Nanobody variants against a YheC/YheD family protein

Target, a YheC/YheD family protein from Bacillales (possibly a single domain of it): MRQVADKWNKFDVLKRHKGVARHIPPMLSYNAENLRQMLDSHDFIVAKPLIGTGGNGVVKIVKISEDLYSCHYRRKNVKLDSWNKLIEHINRIRRGRNYMLQKGIHLITIQGKPVDYRVKMVKDKSIWKITAVVARVARTGQFVTNLCNGGTMLKGFEALRSTYPSNTAKLKKRTMTGVARTSTRLLEKEYPGIGSLGFDFGVDQKGKIWMFEVNTRPS

Starting nanobody: EVQLVESGGGVVQPGGSLRLSCAASGFTIRLADMYWYRQAAGIERELIASIYVLGLIEYVKSVKGRFTISRDNSENTMYLQMNSLRAEDTGLYYCAKEKDDEDDDVVLGDEKYLYWGQGTLVTVSS

Backbone model:
Amino acid sequence: MRQVADKWNKFDVLKRHKGVARHIPPMLSYNAENLRQMLDSHDFIVAKPLIGTGGNGVVKIVKISEDLYSCHYRRKNVKLDSWNKLIEHINRIRRGRNYMLQKGIHLITIQGKPVDYRVKMVKDKSIWKITAVVARVARTGQFVTNLCNGGTMLKGFEALRSTYPSNTAKLKKRTMTGVARTSTRLLEKEYPGIGSLGFDFGVDQKGKIWMFEVNTRPS
Amino acid sequence: EVQLVESGGGVVQPGGSLRLSCAASGFTIRLADMYWYRQAAGIERELIASIYVLGLIEYVKSVKGRFTISRDNSENTMYLQMNSLRAEDTGLYYCAKEKDDEDDDVVLGDEKYLYWGQGTLVTVSS
């Protein structure tokens, strides 16, 4: 099966469709000017390598106050008391890799733990099927929602129902699966030969659904 | 209770047209992913057209350009306009609805998990 590793290129294709684009967080390519712009406009920023898997190299960046920043990478959260120190710290993490910047989304929680949702898509005999919608609940105190890091899996509707009444939970799941279906067809048209996709969604505290990532090798 | 009732089938000459209807009850058609399938004698059902909640419409190659799927939300009805009919279009035509999203065990897009109508027969013969 064909794999498309570059995150920017996949989102660039998806942003061409208005119904999908409204679910994509604001994003810019990484440079110091763009980082400053996004930190001034948003509560926090997630920086990601354009090519990579498993959350490797992903950084959460917060402007705490004028000339005071925090940077959460892996298991470390460091405070940096100047812009230059922030940029130097991020450059050590990037190691020359190309990055993108994405608006951080304040996710709903289950018992105080962040939750994201994965829609799994597989092409079977020329027909795309949604084989699973799963919720991934982070461990207490973790930023990353991932089963490999000790997170908890719930079924997608079951998890949504813990926050929302049944009709609202249905509409949220339908929005995720609908966005995933449309996105799949857009990506397949641009990249013939793909056959497996994973879409990572989150729900913000106002109930809006955001798509954070698209993987050609979902687990 | 979900019910789907197809109508509009009949006998038509090659090159002719038919419009099939699928009247839906027990759910709001605007909020559902819906499909048309057909089954020729001795062959498995085949998906021929899909209409999704976000407005994506898909056709299989053999009908693209000749068939048009649509829906009228005020009448809770889905349609299949079939033009330039050919002998190989002969068969039993079914509408189908995706199961509700509250069942996390369902594989969406898999015909094993659809609600089905009873079908309407289309015969294309000279």

The site is strongly basic. A helix of the target presents K170, K173, R174, R181 and R185, and nearby strands add K129 and K155. The binder's CDR1 and CDR2 sit against the helix, while its acidic CDR3 spans both helix and strands. Numbering runs sequentially along each chain, with no antibody scheme. All structures and binding outcomes here are computed predictions, not measurements.

Trial 1 makes E102D/V107Q in CDR3, and predicted affinity decreases sharply. In the starting design, E102 lies against target F157 and forms a salt bridge with K170, while V107 rests on the target's strand at K129 and T131. Aspartate shortens the acid's reach, and glutamine replaces a compact hydrophobic group with a flexible polar one. The variant cannot be placed reliably on the target, and this trial does not separate the two effects. The start remains the current lead.

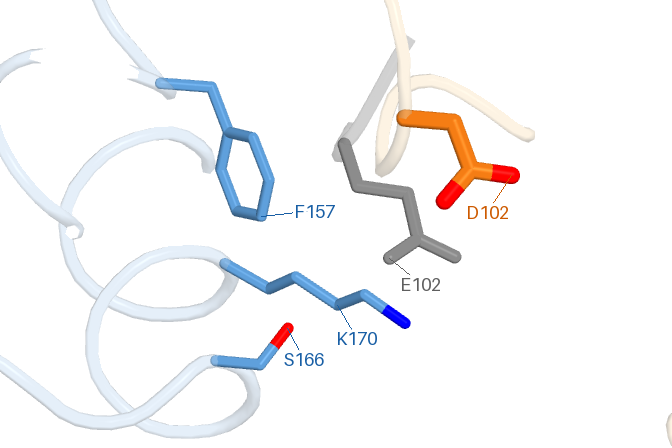
Binder E102D near target F157, S166 and K170, with the old side chain in gray, the new one in orange and target residues in blue. Each close-up shows one of several predicted models, with close polar atoms joined by dashes; the text follows the consensus of the predictions, so the two can differ.

Trial 2, E102D/L108E, gives a much poorer predicted binder. L108 in CDR3 pairs its backbone with that of target I130 and sets its side chain against I130 and T177. Glutamate could keep the backbone hydrogen bond, but it would put a charge against a hydrophobic surface. That may be costly, although no dependable complex emerges and E102D could also contribute.

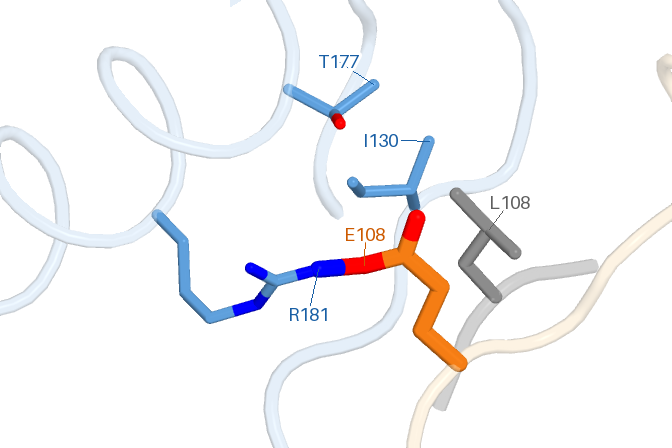
Binder L108E with target I130, T177 and R181.

In trial 3, D105E alone is predicted to be harmful. D105 in CDR3 forms a salt bridge with target K155, and the variant's binding mode is uncertain. Since the charge is unchanged, the extra length or flexibility of glutamate probably suits this part of the loop less well.

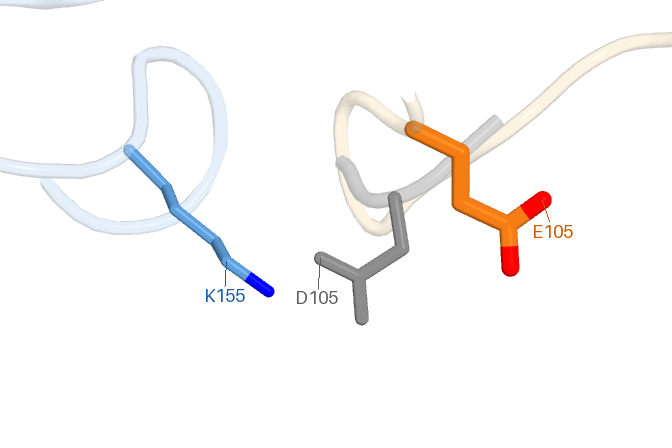
Binder D105E beside target K155.

Trial 4 brings A32E/Y35F into CDR1, for a predicted gain. A32 has no lasting contact, whereas E32 reaches target R174 and forms a salt bridge. Y35 only grazes target R181, and F35 has no consistent partner. Binder Y52 also picks up a hydrogen bond to target R185. The new charge pair is a plausible source of the gain, but neither substitution is tested alone. Both are carried forward in the current lead.

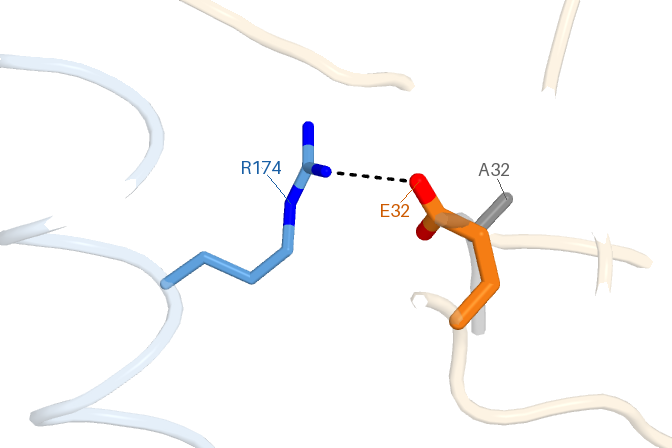
Binder A32E beside target R174.

Trial 5, E102D/L114Q, is predicted to be harmless but no better. D102 stays against target F157 and K170, though it lacks the hydrogen bond that E102 makes to S166 in the current lead. The bond from binder Y52 to target R185 also disappears. Position 114, late in CDR3, makes no stable contact with either side chain. This tolerance of E102D suggests that V107Q and L108E drive the earlier losses, though the background now differs. The pair is not kept.

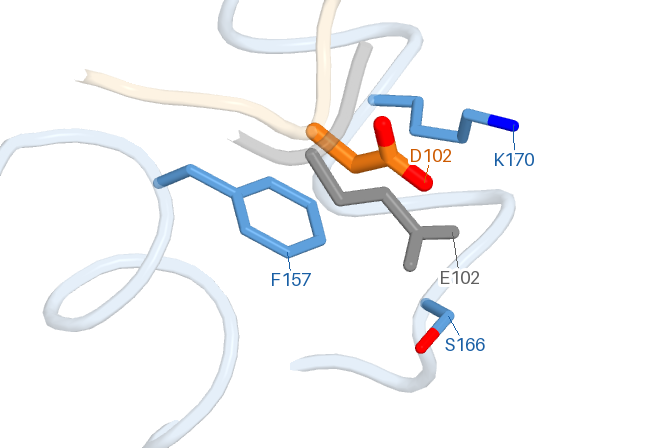
Binder E102D with target F157, S166 and K170.

With E58W in trial 6, predicted affinity increases. E58 in CDR2 forms a salt bridge with target R185. Tryptophan gives that up but still lies against the arginine, and a broad aromatic ring is a good partner for a flat, cationic group. The framework also joins in: binder Y37 and L47 meet target I127, and binder E44 pairs with target K125, while binder L108 leaves T177. The gain may therefore reflect a shift in seating as well as the ring itself. W58 enters the current lead.

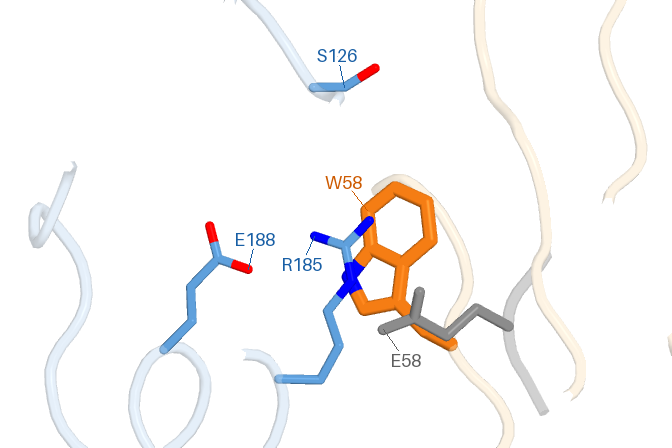
Binder E58W with target S126, R185 and E188.

Trial 7 combines F35K/G109R, and the result is a large predicted loss. F35 in CDR1 brushes target R181, and G109 in CDR3 lies close to target I127, W128, K129 and R181. Both substitutions bring positive charge toward basic residues, and arginine adds bulk where there was no side chain. Repulsion or crowding could be responsible, but there is no credible pose to tell them apart.

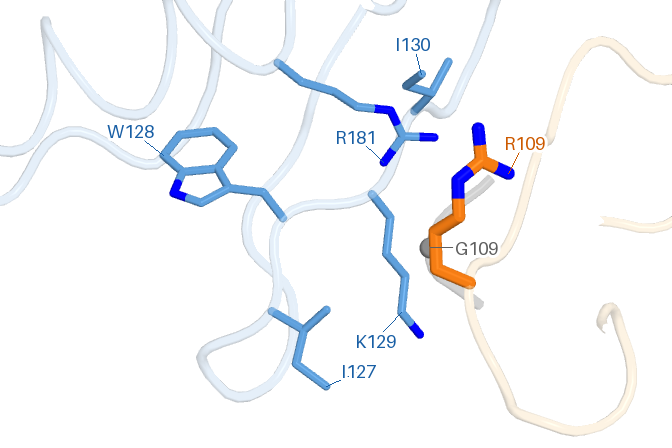
Binder G109R with target I127, W128, K129, I130 and R181.

Trial 8, E98D/D100W in CDR3, yields a much better predicted binder. The shorter D98 keeps the salt bridge to target R181. D100 pairs with target K170 and R174, and W100 exchanges those bridges for packing against R174. As at position 58, a tryptophan replaces an acid beside an arginine, which hints that covering these side chains can be worth more than another charge pair. The shorter acid may also fit better, so the credit cannot be divided. This variant becomes the current lead, despite losing the contacts of binder D104 with the target's E158 backbone and of binder V107 with T131.

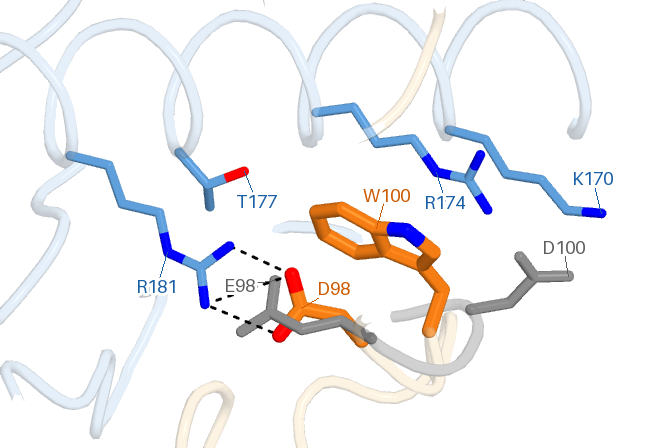
Binder E98D and D100W with target K170, R174, T177 and R181.

Trial 9 tests D104Q/V106F, which leaves predicted affinity about the same. D104 in CDR3 hydrogen bonds to the backbone of target G156 and F157, leans on F157 and pairs with K173. Q104 retains only a glancing contact with K173, and binder D105 loses its bridge to target K155. Position 106 skims target I130 as either valine or phenylalanine. The contacts do not explain why so much can go at so little cost. The current lead stands.

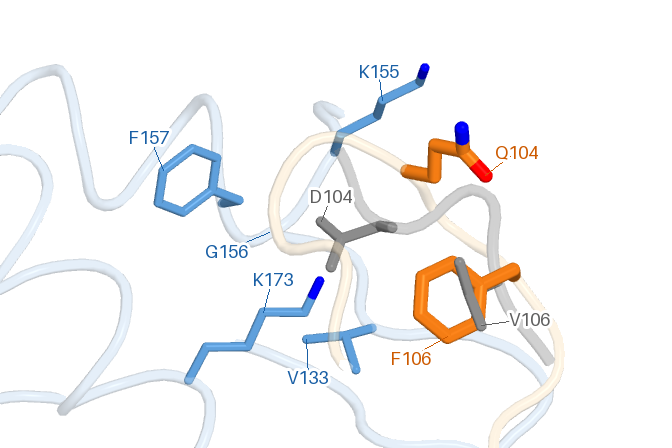
Binder D104Q and V106F with target V133, K155, G156, F157 and K173.

In trial 10, D104S is likewise predicted to be neutral. The aspartate's interactions give way to a backbone hydrogen bond with target K173, and the bridge from binder D105 to K155 again drops out. With the substitution isolated, the acid at 104 appears dispensable, however well connected it looks. Serine is not carried forward.

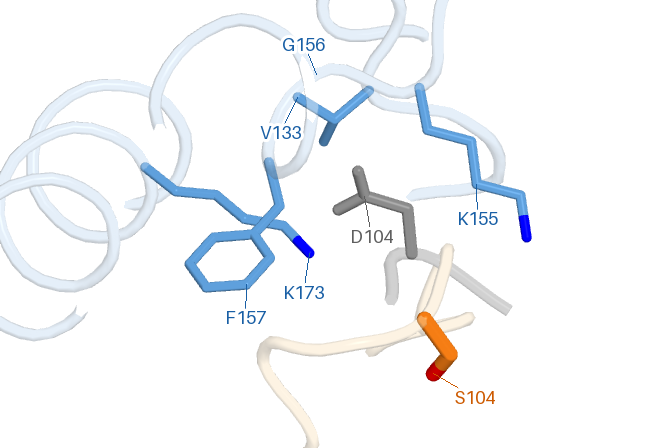
Binder D104S with target V133, K155, G156, F157 and K173.

Trial 11, E32I/Y52I, is predicted to be very harmful. E32 in CDR1 pairs with target R174, while Y52 in CDR2 lies across target R181 and R185 and hydrogen bonds to the latter. Isoleucine offers no charge, ring or hydroxyl to reproduce these interactions. The variant has no well-defined placement, and either substitution or both could be responsible.

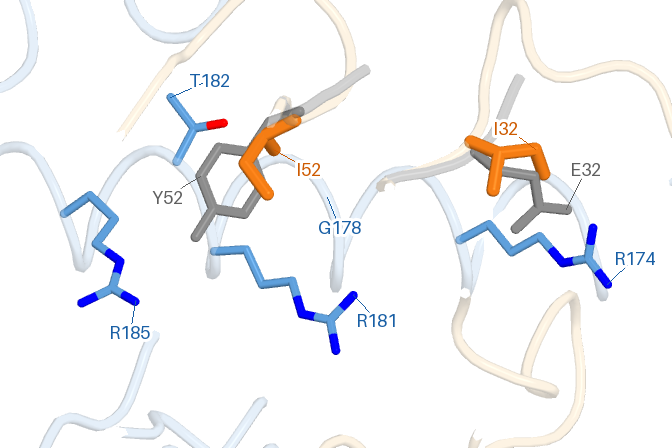
Binder E32I and Y52I, laid onto the earlier design's pose, with target R174, G178, R181, T182 and R185.

Trial 12 makes L56D in CDR2, and predicted affinity decreases steeply. L56 nestles against T182, R185 and L186 on the target helix, and the aspartate variant finds no reliable position. This spot seems to need nonpolar bulk, and the nearby arginine apparently does not compensate for placing a short acid there.

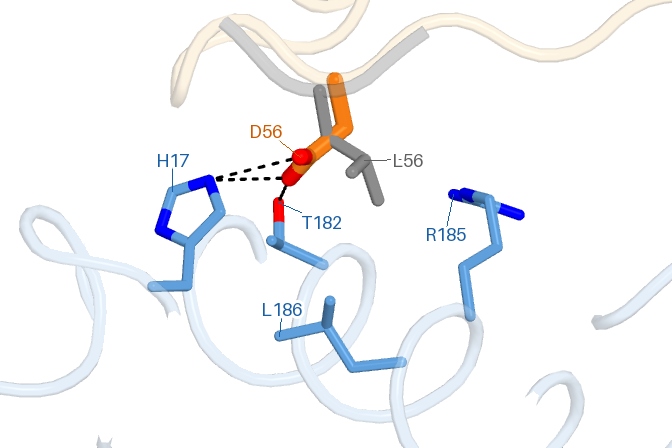
Binder L56D with target H17, T182, R185 and L186.

Trial 13, D98L, produces a large predicted loss. Leucine still touches target R181 but cannot form the salt bridge, and binder D105 also loses its bridge to K155. That second bridge goes without penalty in trials 9 and 10, so the missing charge at 98 is the likelier cause. Both glutamate and aspartate pair with R181 from this CDR3 position, and packing alone seems a poor replacement.

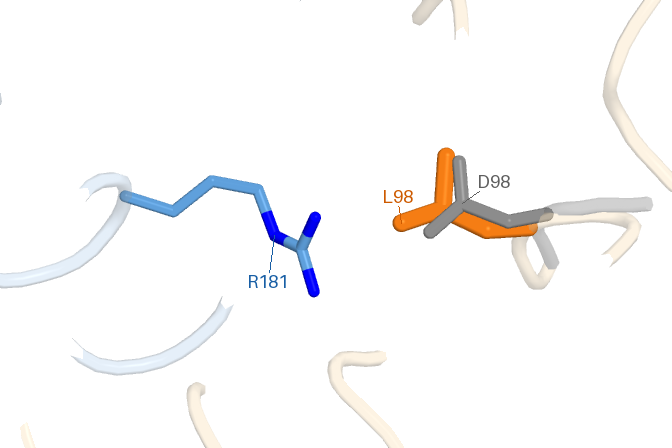
Binder D98L beside target R181.

Trial 14, L54D/D110V, is a far poorer predicted binder. L54 in CDR2 sits on target V179 and T182, and D110 in CDR3 lies along target K129 and forms a salt bridge with it. One substitution puts charge on a largely nonpolar patch, and the other removes charge from beside a lysine. Either could hurt, and the modelled complex is too uncertain to say which.

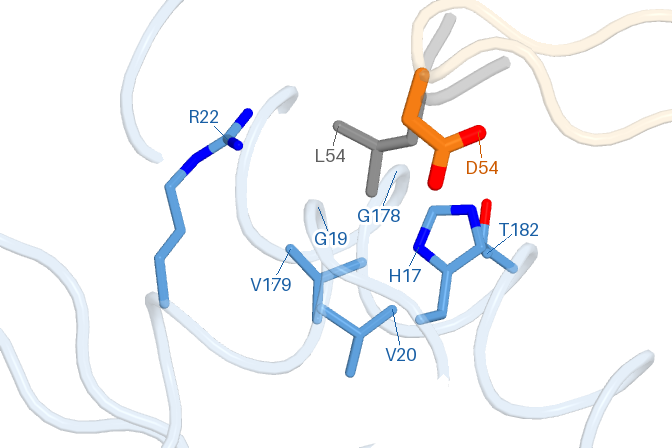
Binder L54D, laid onto the earlier design's pose, with target H17, G19, V20, R22, G178, V179 and T182.

The best design overall is that of trial 8, which carries A32E/Y35F/E58W/E98D/D100W. It is a much better predicted binder than the start, and its interface is modelled with confidence.

Final sequence: EVQLVESGGGVVQPGGSLRLSCAASGFTIRLEDMFWYRQAAGIERELIASIYVLGLIWYVKSVKGRFTISRDNSENTMYLQMNSLRAEDTGLYYCAKDKWDEDDDVVLGDEKYLYWGQGTLVTVSS

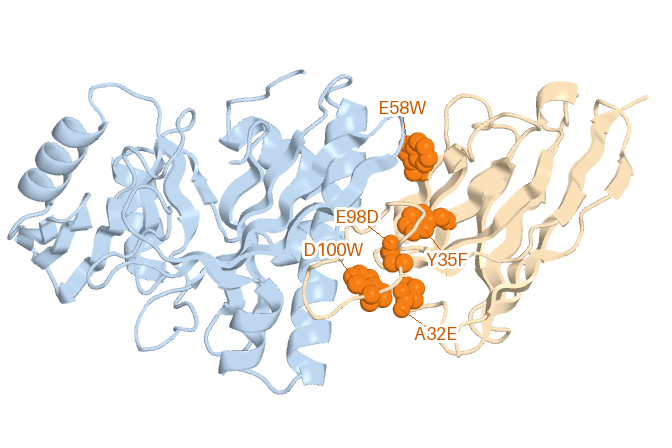
The whole final complex, with the target in pale blue, the binder in pale orange and side chains that differ from the start as orange spheres.

Against this target, the predictions favor a mix of acids and aromatics along the helix's arginines. Target R181 takes acids at binder positions 33 and 98, R174 takes E32 and W100, and R185 takes Y52 and W58. Between and beside these, the predictions favor leucines at binder 54 and 56 over target V179, T182 and L186. On the strand around target K129 and I130, they favor keeping the binder's hydrophobic V107 and L108 and acidic D110. The evidence is most direct for L56, W58 and an acid at 98, each tested singly, while the rest relies on paired substitutions or contacts alone.

Binder positions 104, 106 and 114 appear to tolerate the substitutions tried, and 102 appears to accept either acid. The changes to avoid, by these predictions, are charged or polar side chains at the hydrophobic contacts, positive charge near target R181, loss of the acid at 98, and lengthening D105 to glutamate.